The target was a uracil-DNA glycosylase from Bacteroidota.

Target sequence: MDNRKLLTEFDQQLENISNLKWLPWIGANYHKTGLLLLGDSFYEDGDEWLDNKFAARNFVNNQGLNSSEFPNRKFLQVIEKTILNQAETDLEMREQFWTSSAYFNLVQRILPSRQVRPLDPDFDLGWTTALQVIEILQPKICIKLGIDGIGRLGYKVANENAGWTSHSDEFYKKPYIINMTKNNYQLKIIFINHPSGSFGFNYKHWAEIINKEVPELRQNIVK

Starting nanobody, numbered sequentially along the chain: QVQLQESGGGLVQAGGSLRLSCAASGTDFHIINAGWYRQAPGKERELVASIDYRDYANYADSVKGRFTISRDNAKNTVYLQMNSLKPEDTAVYYCAVETLDLTGSGRTYIYWGQGTQVTVSS

Co-folded model of the target and the binder:
């Protein structure tokens, strides 16, 4: 792993989160964008060694940064195309993208295979853990990669009163864009269709939505 | 639970038209993505058309300009209008619908129809 592309200043705080199984990837230039990408799960039959707290970082390093060696990288490829609004990306664009973003998965246990879906308790623990990570990383924008489990976030914010406020109608109105506030911190979460799990994924459609909500994001990534 | 009812298939002469329908029934859900797949004998199943919740449609190159996917949110129904049909369009057509359950769980599910035969004679 090239440590010059990774930001580790939050690691001690993150390790204090008892249920966080894998340390997030945090690109060295994360502060330029405040972009957090939130995936769903890792799988036993996947490509990464998961008995390792750095598995999320290895995933991004291998399939994001060193992608010429990983022909089966469709999930990360679609994310890159969607955020950058580009039909194709080269190695320089991928480096700019991943060094300018953070990534981790919502579900904090290894699922047996891609055919096994998370359970409601997985989303409950996942959102508890993710909100703790979010309070440390202070992202400006979170892109949730898949709509599944959105109601567990809605329930958590409405009923647990952990200092977050939200607008309940946003959980039931398409597109699912959740604006949340805690103290003076404002968070926007854009839920998009799953990049590899949804059939007929239209990267231009989601690029348009993201650009409308965060028009400066791409400029902050490039250069 | 969501149930899918497909209709509109059958036998038609080349150059003719058919309209497939896929009605989703159930309570407390949104359709967030829908599509039609087809599978001819000895061929792999292929995506023909898809439409998302804001009516953004995608089409396979082989059907562009001839097929139109649409939906009626009030009826939770997805349509495939098939014009200028060719013998090569002969296949079993399957509706696929991705839903968001609007109950407290907020889970997504993909439902598949049983398939409807479309046969285009020359």
């Amino acid at each position: 792993m090239d440590n010059r592309k990774l930001l580790t200043e939050f690691d001690q705080q993150l390790e204090n989160i008892s249920n966080l199984k894998w340390l997030p990837w945090i690109g060295a230039n994360y502060h330029k964008t405040g972009l957090l990408l939130l995936g769903d799960s890792f799988y036993e039959d996947g490509d990464e060694w998961l008995d390792n707290k750095f598995a999320a970082r290895n995933f991004v390093n291998n399939q994001g940064l060193n992608s010429s060696e990983f022909p089966n990288r469709k999930f990360l490829q679609v994310i890159e195309k969607t955020i950058l609004n580009q039909a194709e990306t080269d190695l320089e664009m991928r480096e700019q993208f991943w060094t300018s973003s953070a990534y981790f998965n919502l579900v904090q246990r290894i699922l047996p295979s891609r055919q096994v879906r998370p359970l409601d308790p997985d989303f409950d623990l996942g959102w508890t853990t993710a909100l703790q990570v979010i309070e440390i990383l202070q992202p400006k924008i979170c892109i949730k990669l898949g709509i599944d489990g959105i109601g567990r976030l809605g329930y958590k914010v409405a009923n647990e009163n952990a200092g977050w406020t939200s607008h309940s109608d946003e959980f039931y109105k398409k597109p699912y864009i959740i604006n949340m506030t805690k103290n003076n911190y404002q968070l926007k979460i854009i839920f998009i269709n799953h990049p590899s799990g949804s059939f007929g994924f239209n990267y231009k459609h989601w690029a348009e939505i993201i650009n409308k909500e965060v028009p400066e994001l791409r400029q902050n990534i490039v250069k | 639970q969501v149930q899918l009812q497909e209709s509109g298939g059958g036998l038609v002469q080349a150059g003719g038209s058919l309209r497939l329908s896929c009605a989703a029934s159930g309570t407390d859900f949104h359709i967030i993505n829908a599509g039609w797949y087809r599978q001819a004998p000895g061929k792999e199943r292929e995506l023909v058309a898809s439409i998302d919740y804001r009516d953004y449609a995608n089409y396979a190159d082989s059907v562009k300009g001839r097929f139109t996917i649409s939906r009626d949110n009030a009826k939770n129904t997805v349509y495939l209008q098939m014009n200028s049909l060719k013998p090569e369009d002969t296949a079993v057509y399957y509706c696929a619908v991705e839903t968001l359950d609007l109950t407290g769980s907020g889970r997504t599910y993909i439902y598949w129809g049983q398939g409807t035969q479309v046969t285009v004679s020359s």

All structures and binding outcomes described here were computed, and none rests on an experimental measurement.

In the first round, the R54N mutation in CDR2 was predicted to intensify engagement with the target. The nanobody's Arg54 had only grazed target residues His205 and Ile209, whereas Asn54 packed against Pro175 and His205 and hydrogen-bonded to the latter. Nearby, binder residues Tyr37 and Ser50 gained hydrogen bonds to the target backbone at Ser198 and Phe199, although Tyr37 lost its packing on Phe199. A neutral side chain may have sat more comfortably than arginine near the target's positively charged Lys174. The variant became the current lead.

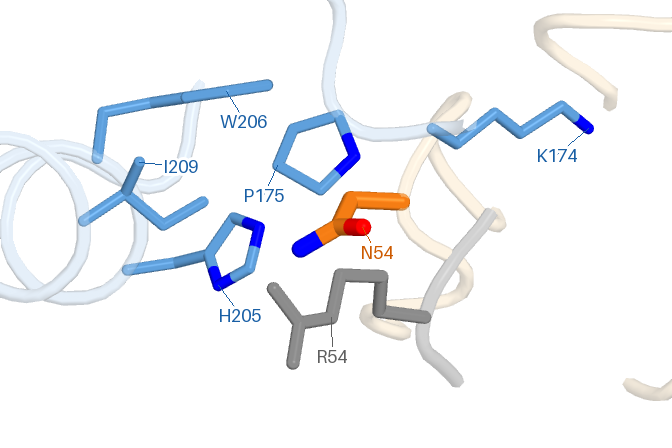
The R54N site with target residues Lys174, Pro175, His205, Trp206 and Ile209, showing the old side chain in gray, the new one in orange and the target's residues in blue. Dashes in these pictures mark polar contacts in a single prediction; the text counts only contacts that most of the models share.

Against the target, the N33Y variant of the second round performed far worse than the current lead in the predictions. Asn33, in CDR1, had hydrogen-bonded to the target's Asn193 and packed on Phe199. Tyrosine kept both interactions and added a hydrogen bond to the backbone of Gly200, so its own contacts did not explain the drop. The bulky ring may have disturbed the surrounding fit, since binder residues Asn54 and Ile110 lost their packing on Pro175 and Phe199, respectively. Asn33 was retained.

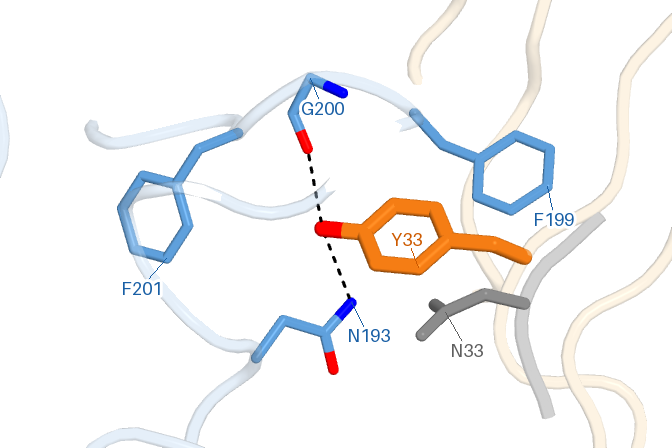
The N33Y site with target residues Asn193, Phe199, Gly200 and Phe201.

Introducing S50P into CDR2 in the third round left predicted binding essentially intact. Proline, which has no hydroxyl, gave up the hydrogen bond from Ser50 to the backbone of the target's Phe199 but still packed against that residue. This suggested that the hydrogen bond was dispensable while the packing remained. With no gain to show, the mutation was not adopted.

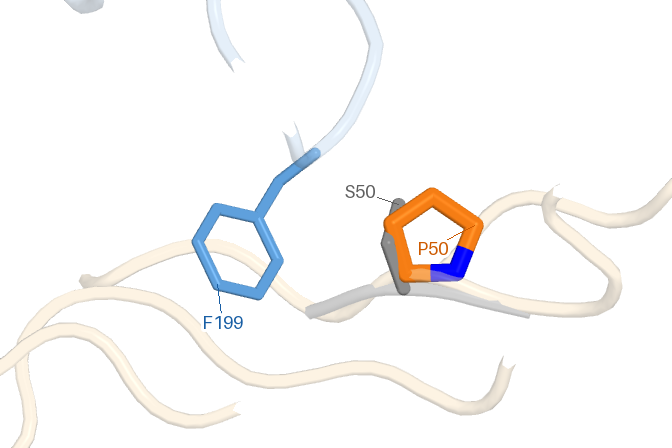
The S50P site with target residue Phe199.

With S105G in place in round four, the modelled binder appeared to match the current lead. Ser105, in CDR3, had lain at the fringe of the target's Asp120 and Arg152, and glycine was similarly distant from Gly151 and Arg152. The serine side chain probably contributed little, and the lead was left unchanged.

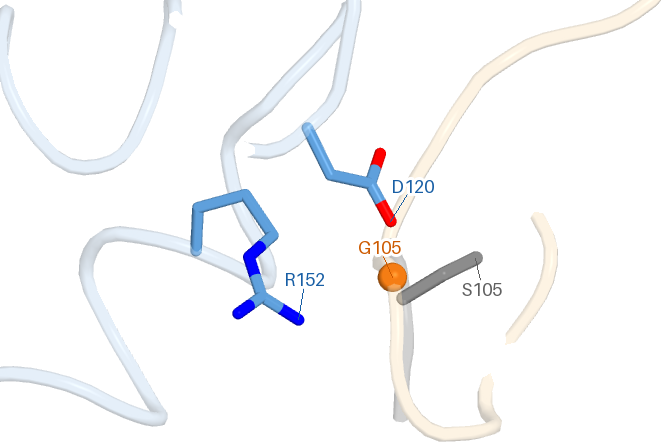
The S105G site with target residues Asp120 and Arg152.

In round five, the N58S variant's predicted affinity for the target was maintained. Asn58, in CDR2, had only brushed the target loop at Phe201 and Asn202, and serine kept just a marginal contact with Asn202. Exchanging small polar residues at the rim of the interface evidently mattered little, and Asn58 stayed.

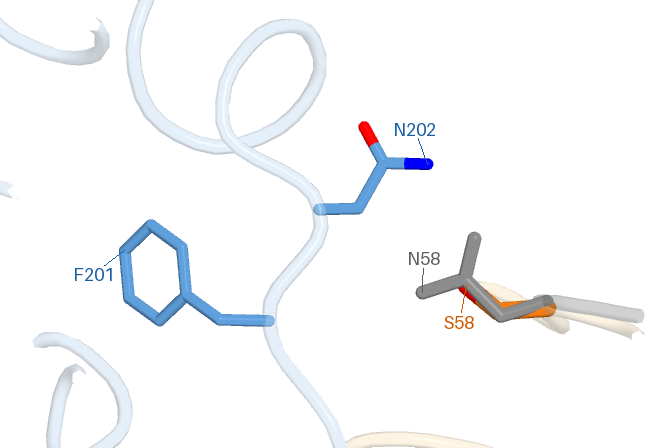
The N58S site with target residues Phe201 and Asn202.

I110L, tested in round six, had no appreciable effect on computed binding. Both isomers packed from CDR3 against the target's Phe199, suggesting that the aromatic ring accepted an aliphatic partner of this size regardless of its branching. The lead kept Ile110.

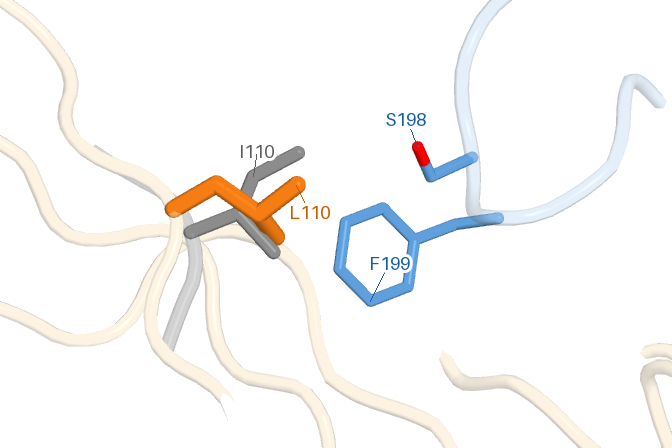
The I110L site with target residues Ser198 and Phe199.

In round seven, the G35L variant's engagement with the target was predicted to fade. Gly35, in CDR1, had scarcely reached the target's Phe199, and leucine packed directly against it. However, binder residues Leu47 and Ser50 lost their own packing on Phe199, and Tyr37 lost its hydrogen bond to the Ser198 backbone. The space left by glycine was probably needed to seat the target loop, so the added bulk displaced existing contacts. The mutation was discarded.

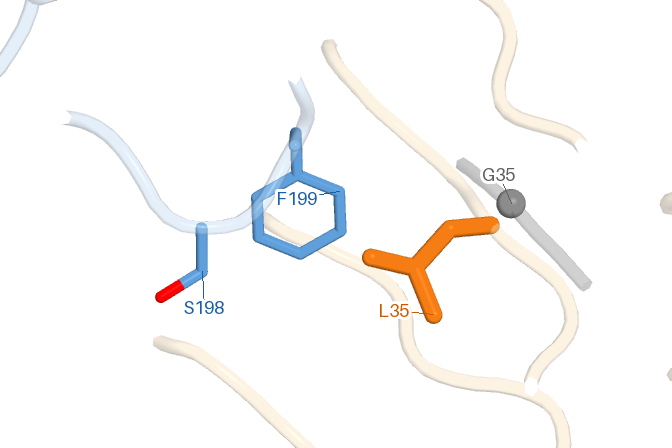
The G35L site with target residues Ser198 and Phe199.

The Y53Q variant of round eight performed better against the target than the current lead in the predictions. Tyr53, in CDR2, had packed widely among target residues Ile147, Lys174, Pro175, Tyr176, Phe191, Ile192 and Trp206, hydrogen-bonding to the backbones of Tyr176 and Phe191. Glutamine kept only the packing on Lys174, Tyr176 and Trp206. Elsewhere, the binder's His30 regained a hydrogen bond to Tyr176, and Thr108 formed hydrogen bonds with Arg117. The slimmer, more flexible side chain may have relieved crowding and let the other binder loops settle. This variant, carrying R54N/Y53Q, became the current lead.

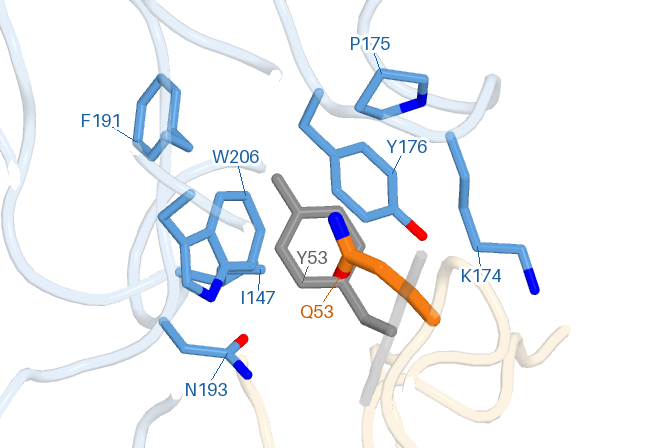
The Y53Q site with target residues Ile147, Lys174, Pro175, Tyr176, Phe191, Asn193 and Trp206.

Introducing D52S in round nine sharply lowered predicted binding. Asp52, in CDR2, had hydrogen-bonded to His205 on a target helix, whereas the shorter, uncharged serine merely packed against it. Hydrogen bonds from binder residues Asn33, Tyr37 and Ser50 to Asn193, Ser198 and Phe199 were also lost, and new backbone contacts nearby did not compensate. A carboxylate is a strong partner for histidine, and this pairing probably held the neighboring polar network in register. Asp52 was kept.

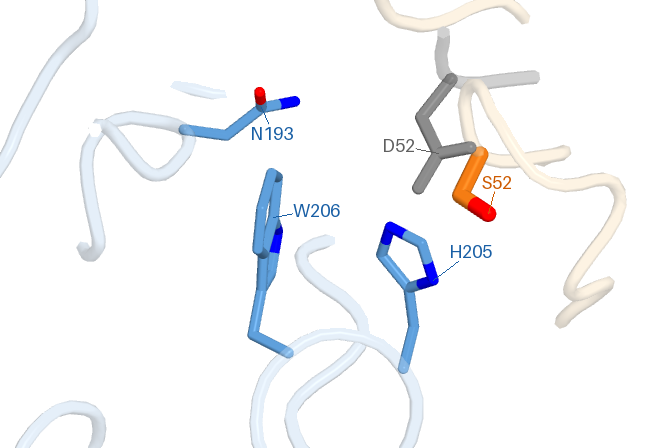
The D52S site with target residues Asn193, His205 and Trp206.

With H30N in place in round ten, the binder was predicted to match the current lead. Asparagine at this CDR1 position reproduced the hydrogen bonds of His30 to the target's Tyr176 and to the backbone of Tyr172, while losing the packing on Tyr172. An amide thus seemed an adequate substitute for the imidazole ring, but the lead did not change.

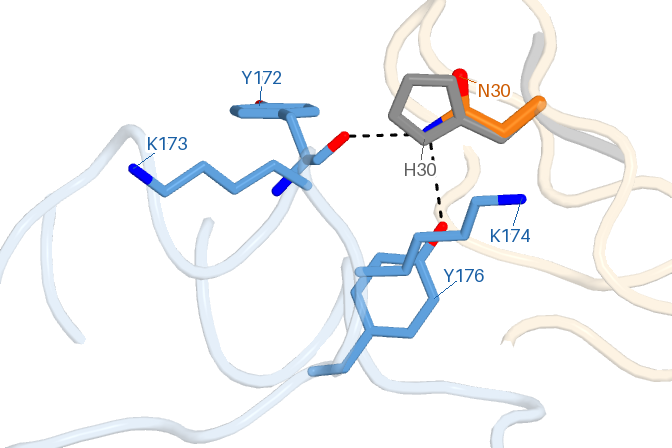
The H30N site with target residues Tyr172, Lys173, Lys174 and Tyr176.

The L102I variant's computed affinity was maintained in round eleven. Isoleucine packed from CDR3 against the target's Tyr172 as leucine had, presumably offering the ring a comparable nonpolar surface. The binder's His30 lost its hydrogen bond to Tyr176 without evident cost. Leu102 remained in the lead.

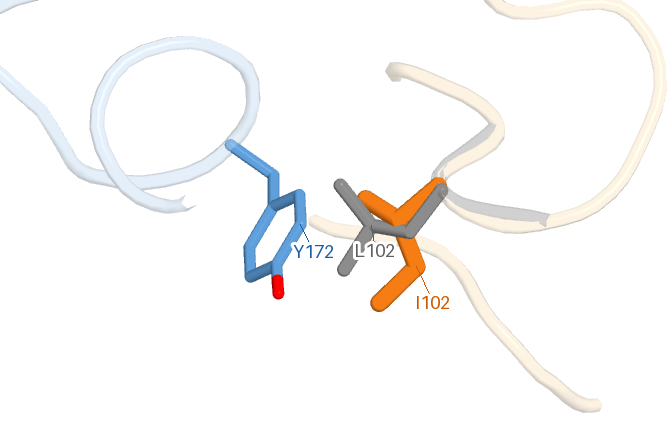
The L102I site with target residue Tyr172.

L102S, in round twelve, weakened predicted binding. The small, polar serine hardly reached the target's Tyr172, against which leucine had packed. The binder's His30 again lost its hydrogen bond to Tyr176, but that had also happened with isoleucine, so the missing hydrophobic contact was the likelier cause. The mutation was rejected.

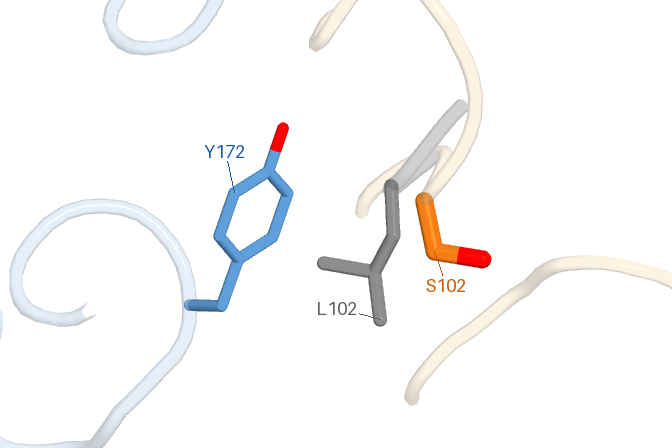
The L102S site with target residue Tyr172.

In round thirteen, the R107Q variant's predicted engagement with the target fell steeply. Arg107, in CDR3, had formed salt bridges with the target's Asp120 and Asp148, hydrogen-bonded to the Pro118 backbone and packed on Phe123, Asp148 and Arg152. Glutamine retained only the packing on Phe123. Although it removed a like-charge approach to the target's Arg117, the attraction to the aspartates apparently mattered much more. Arg107 was retained.

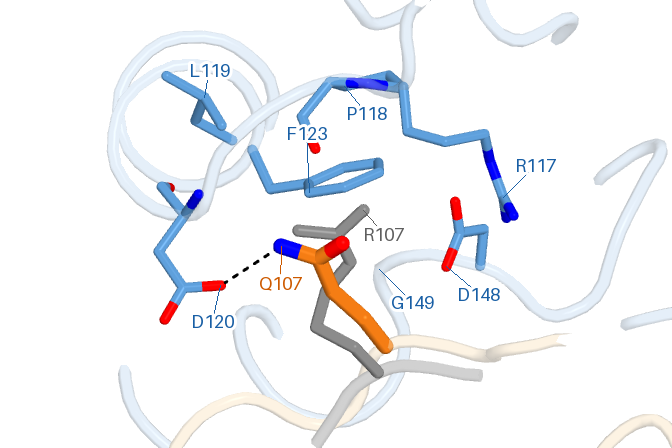
The R107Q site with target residues Arg117, Pro118, Asp120, Phe123 and Asp148.

Against the target, the N54H variant of round fourteen was predicted to perform worse than the current lead. By this stage the binder's Asn54 only packed on the target's His205, and histidine added a hydrogen bond to it along with packing on Pro175. These local gains did not account for the outcome. The rigid ring may have shifted the binder, as its Asn33 lost the hydrogen bond to Asn193 and its Gly106 lost the backbone pairing with Gly151. The mutation was set aside.

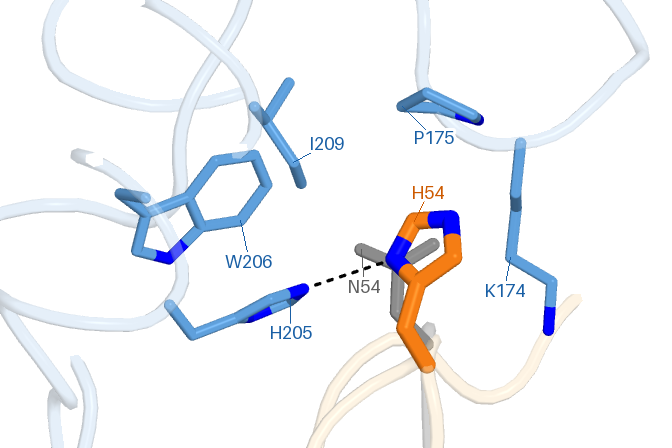
The N54H site with target residues Lys174, Pro175, His205, Trp206 and Ile209.

Introducing N54M in round fifteen left modelled binding about the same. Methionine preserved the packing on the target's His205 and extended it to Lys174 and Pro175 without benefit. Taken together, the variants suggested that this CDR2 position suited an uncharged, non-aromatic side chain and did not depend on hydrogen bonding to His205. Asn54 stayed in the lead.

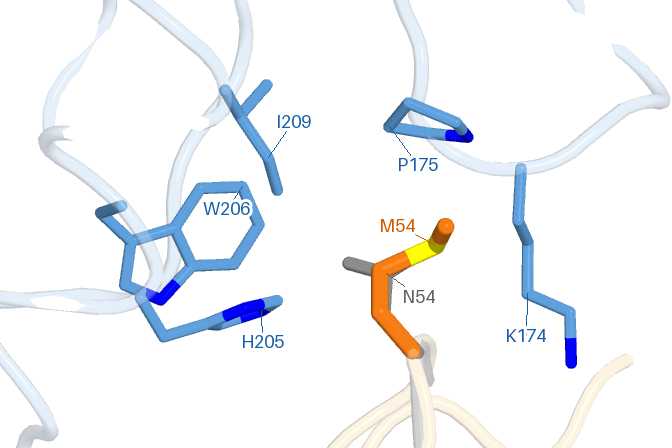
The N54M site with target residues Lys174, Pro175, His205, Trp206 and Ile209.

With R107K in place in round sixteen, the binder appeared in the predictions to underperform the current lead, though less severely than with glutamine. Lysine kept the positive charge and the hydrogen bond to the target's Pro118 backbone, but lost the salt bridges to Asp120 and Asp148 and the packing that arginine had made. Charge alone therefore seemed insufficient, and the reach and broad, flat guanidinium group of arginine were probably needed to span the aspartates. The mutation was not carried forward.

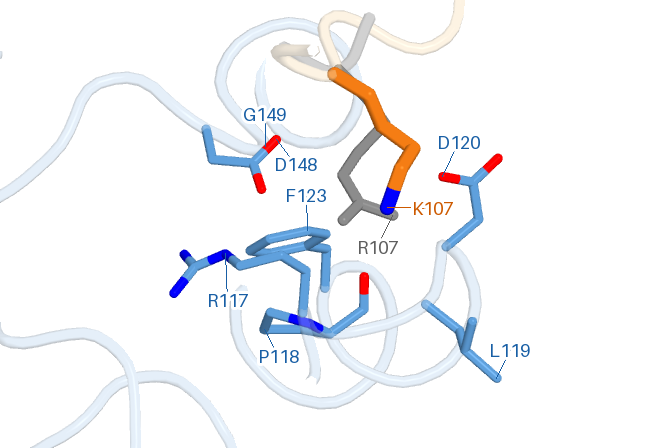
The R107K site with target residues Arg117, Pro118, Asp120, Phe123 and Asp148.

In round seventeen, the A96P variant's predicted affinity decreased. Alanine and proline both packed on the target's Phe199 from the base of CDR3, so the contacts offered no clear explanation. Proline lacks a backbone amide hydrogen and restricts the main chain, and may have distorted the strand leading into the loop. Ala96 was kept.

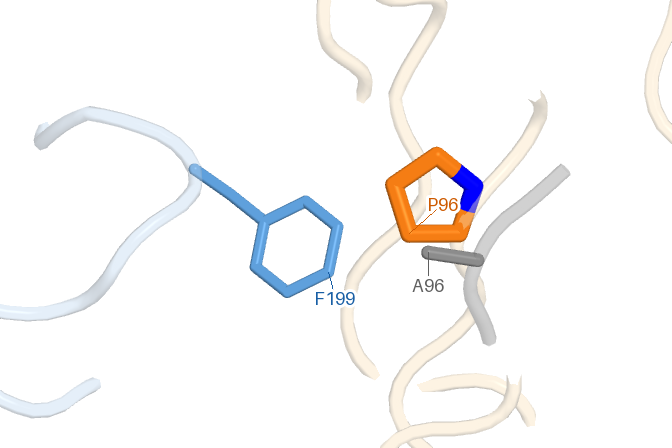
The A96P site with target residue Phe199.

The best design overall was the R54N/Y53Q variant, which was predicted to bind far better than the starting nanobody and had a confidently modelled interface.

Its sequence was: QVQLQESGGGLVQAGGSLRLSCAASGTDFHIINAGWYRQAPGKERELVASIDQNDYANYADSVKGRFTISRDNAKNTVYLQMNSLKPEDTAVYYCAVETLDLTGSGRTYIYWGQGTQVTVSS

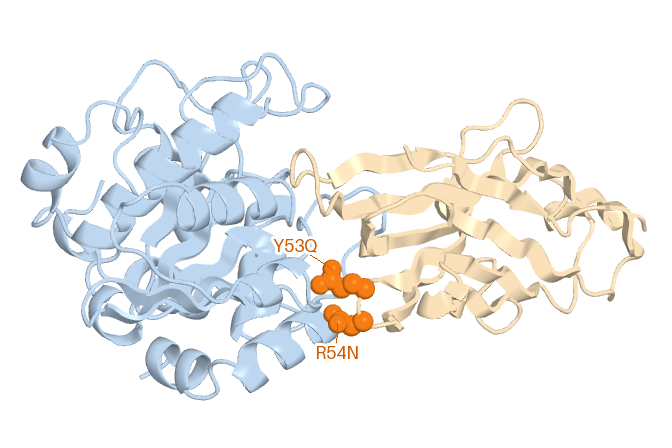
The whole final complex, with the target in pale blue, the binder in pale orange and the side chains altered by R54N/Y53Q as orange spheres.

The predictions favored a binder with firm polar anchors in both CDR3 and CDR2: arginine at position 107, bridging the target's Asp120 and Asp148, and aspartate at position 52, paired with His205. The target's Phe199 was best accommodated by the modest side chains of binder residues Asn33, Leu47, Ser50, Ala96, Glu98 and Ile110, with Gly35 leaving room, while its Tyr172 called for a hydrophobic partner such as leucine or isoleucine at position 102. Toward the target's Lys174, Tyr176, His205 and Trp206, the models preferred uncharged, non-aromatic residues, with glutamine at position 53 and asparagine or methionine at 54. Binder positions 30, 50, 58, 105 and 110 tolerated the substitutions tried.

The predictions argued against replacing either anchor, even with lysine for arginine, and against bulk at positions 33 and 35, serine at 102, proline at 96, and arginine or histidine at 54. Extra contacts from a larger side chain were a poor guide to predicted binding, which seemed to depend more on how well the whole interface fitted together.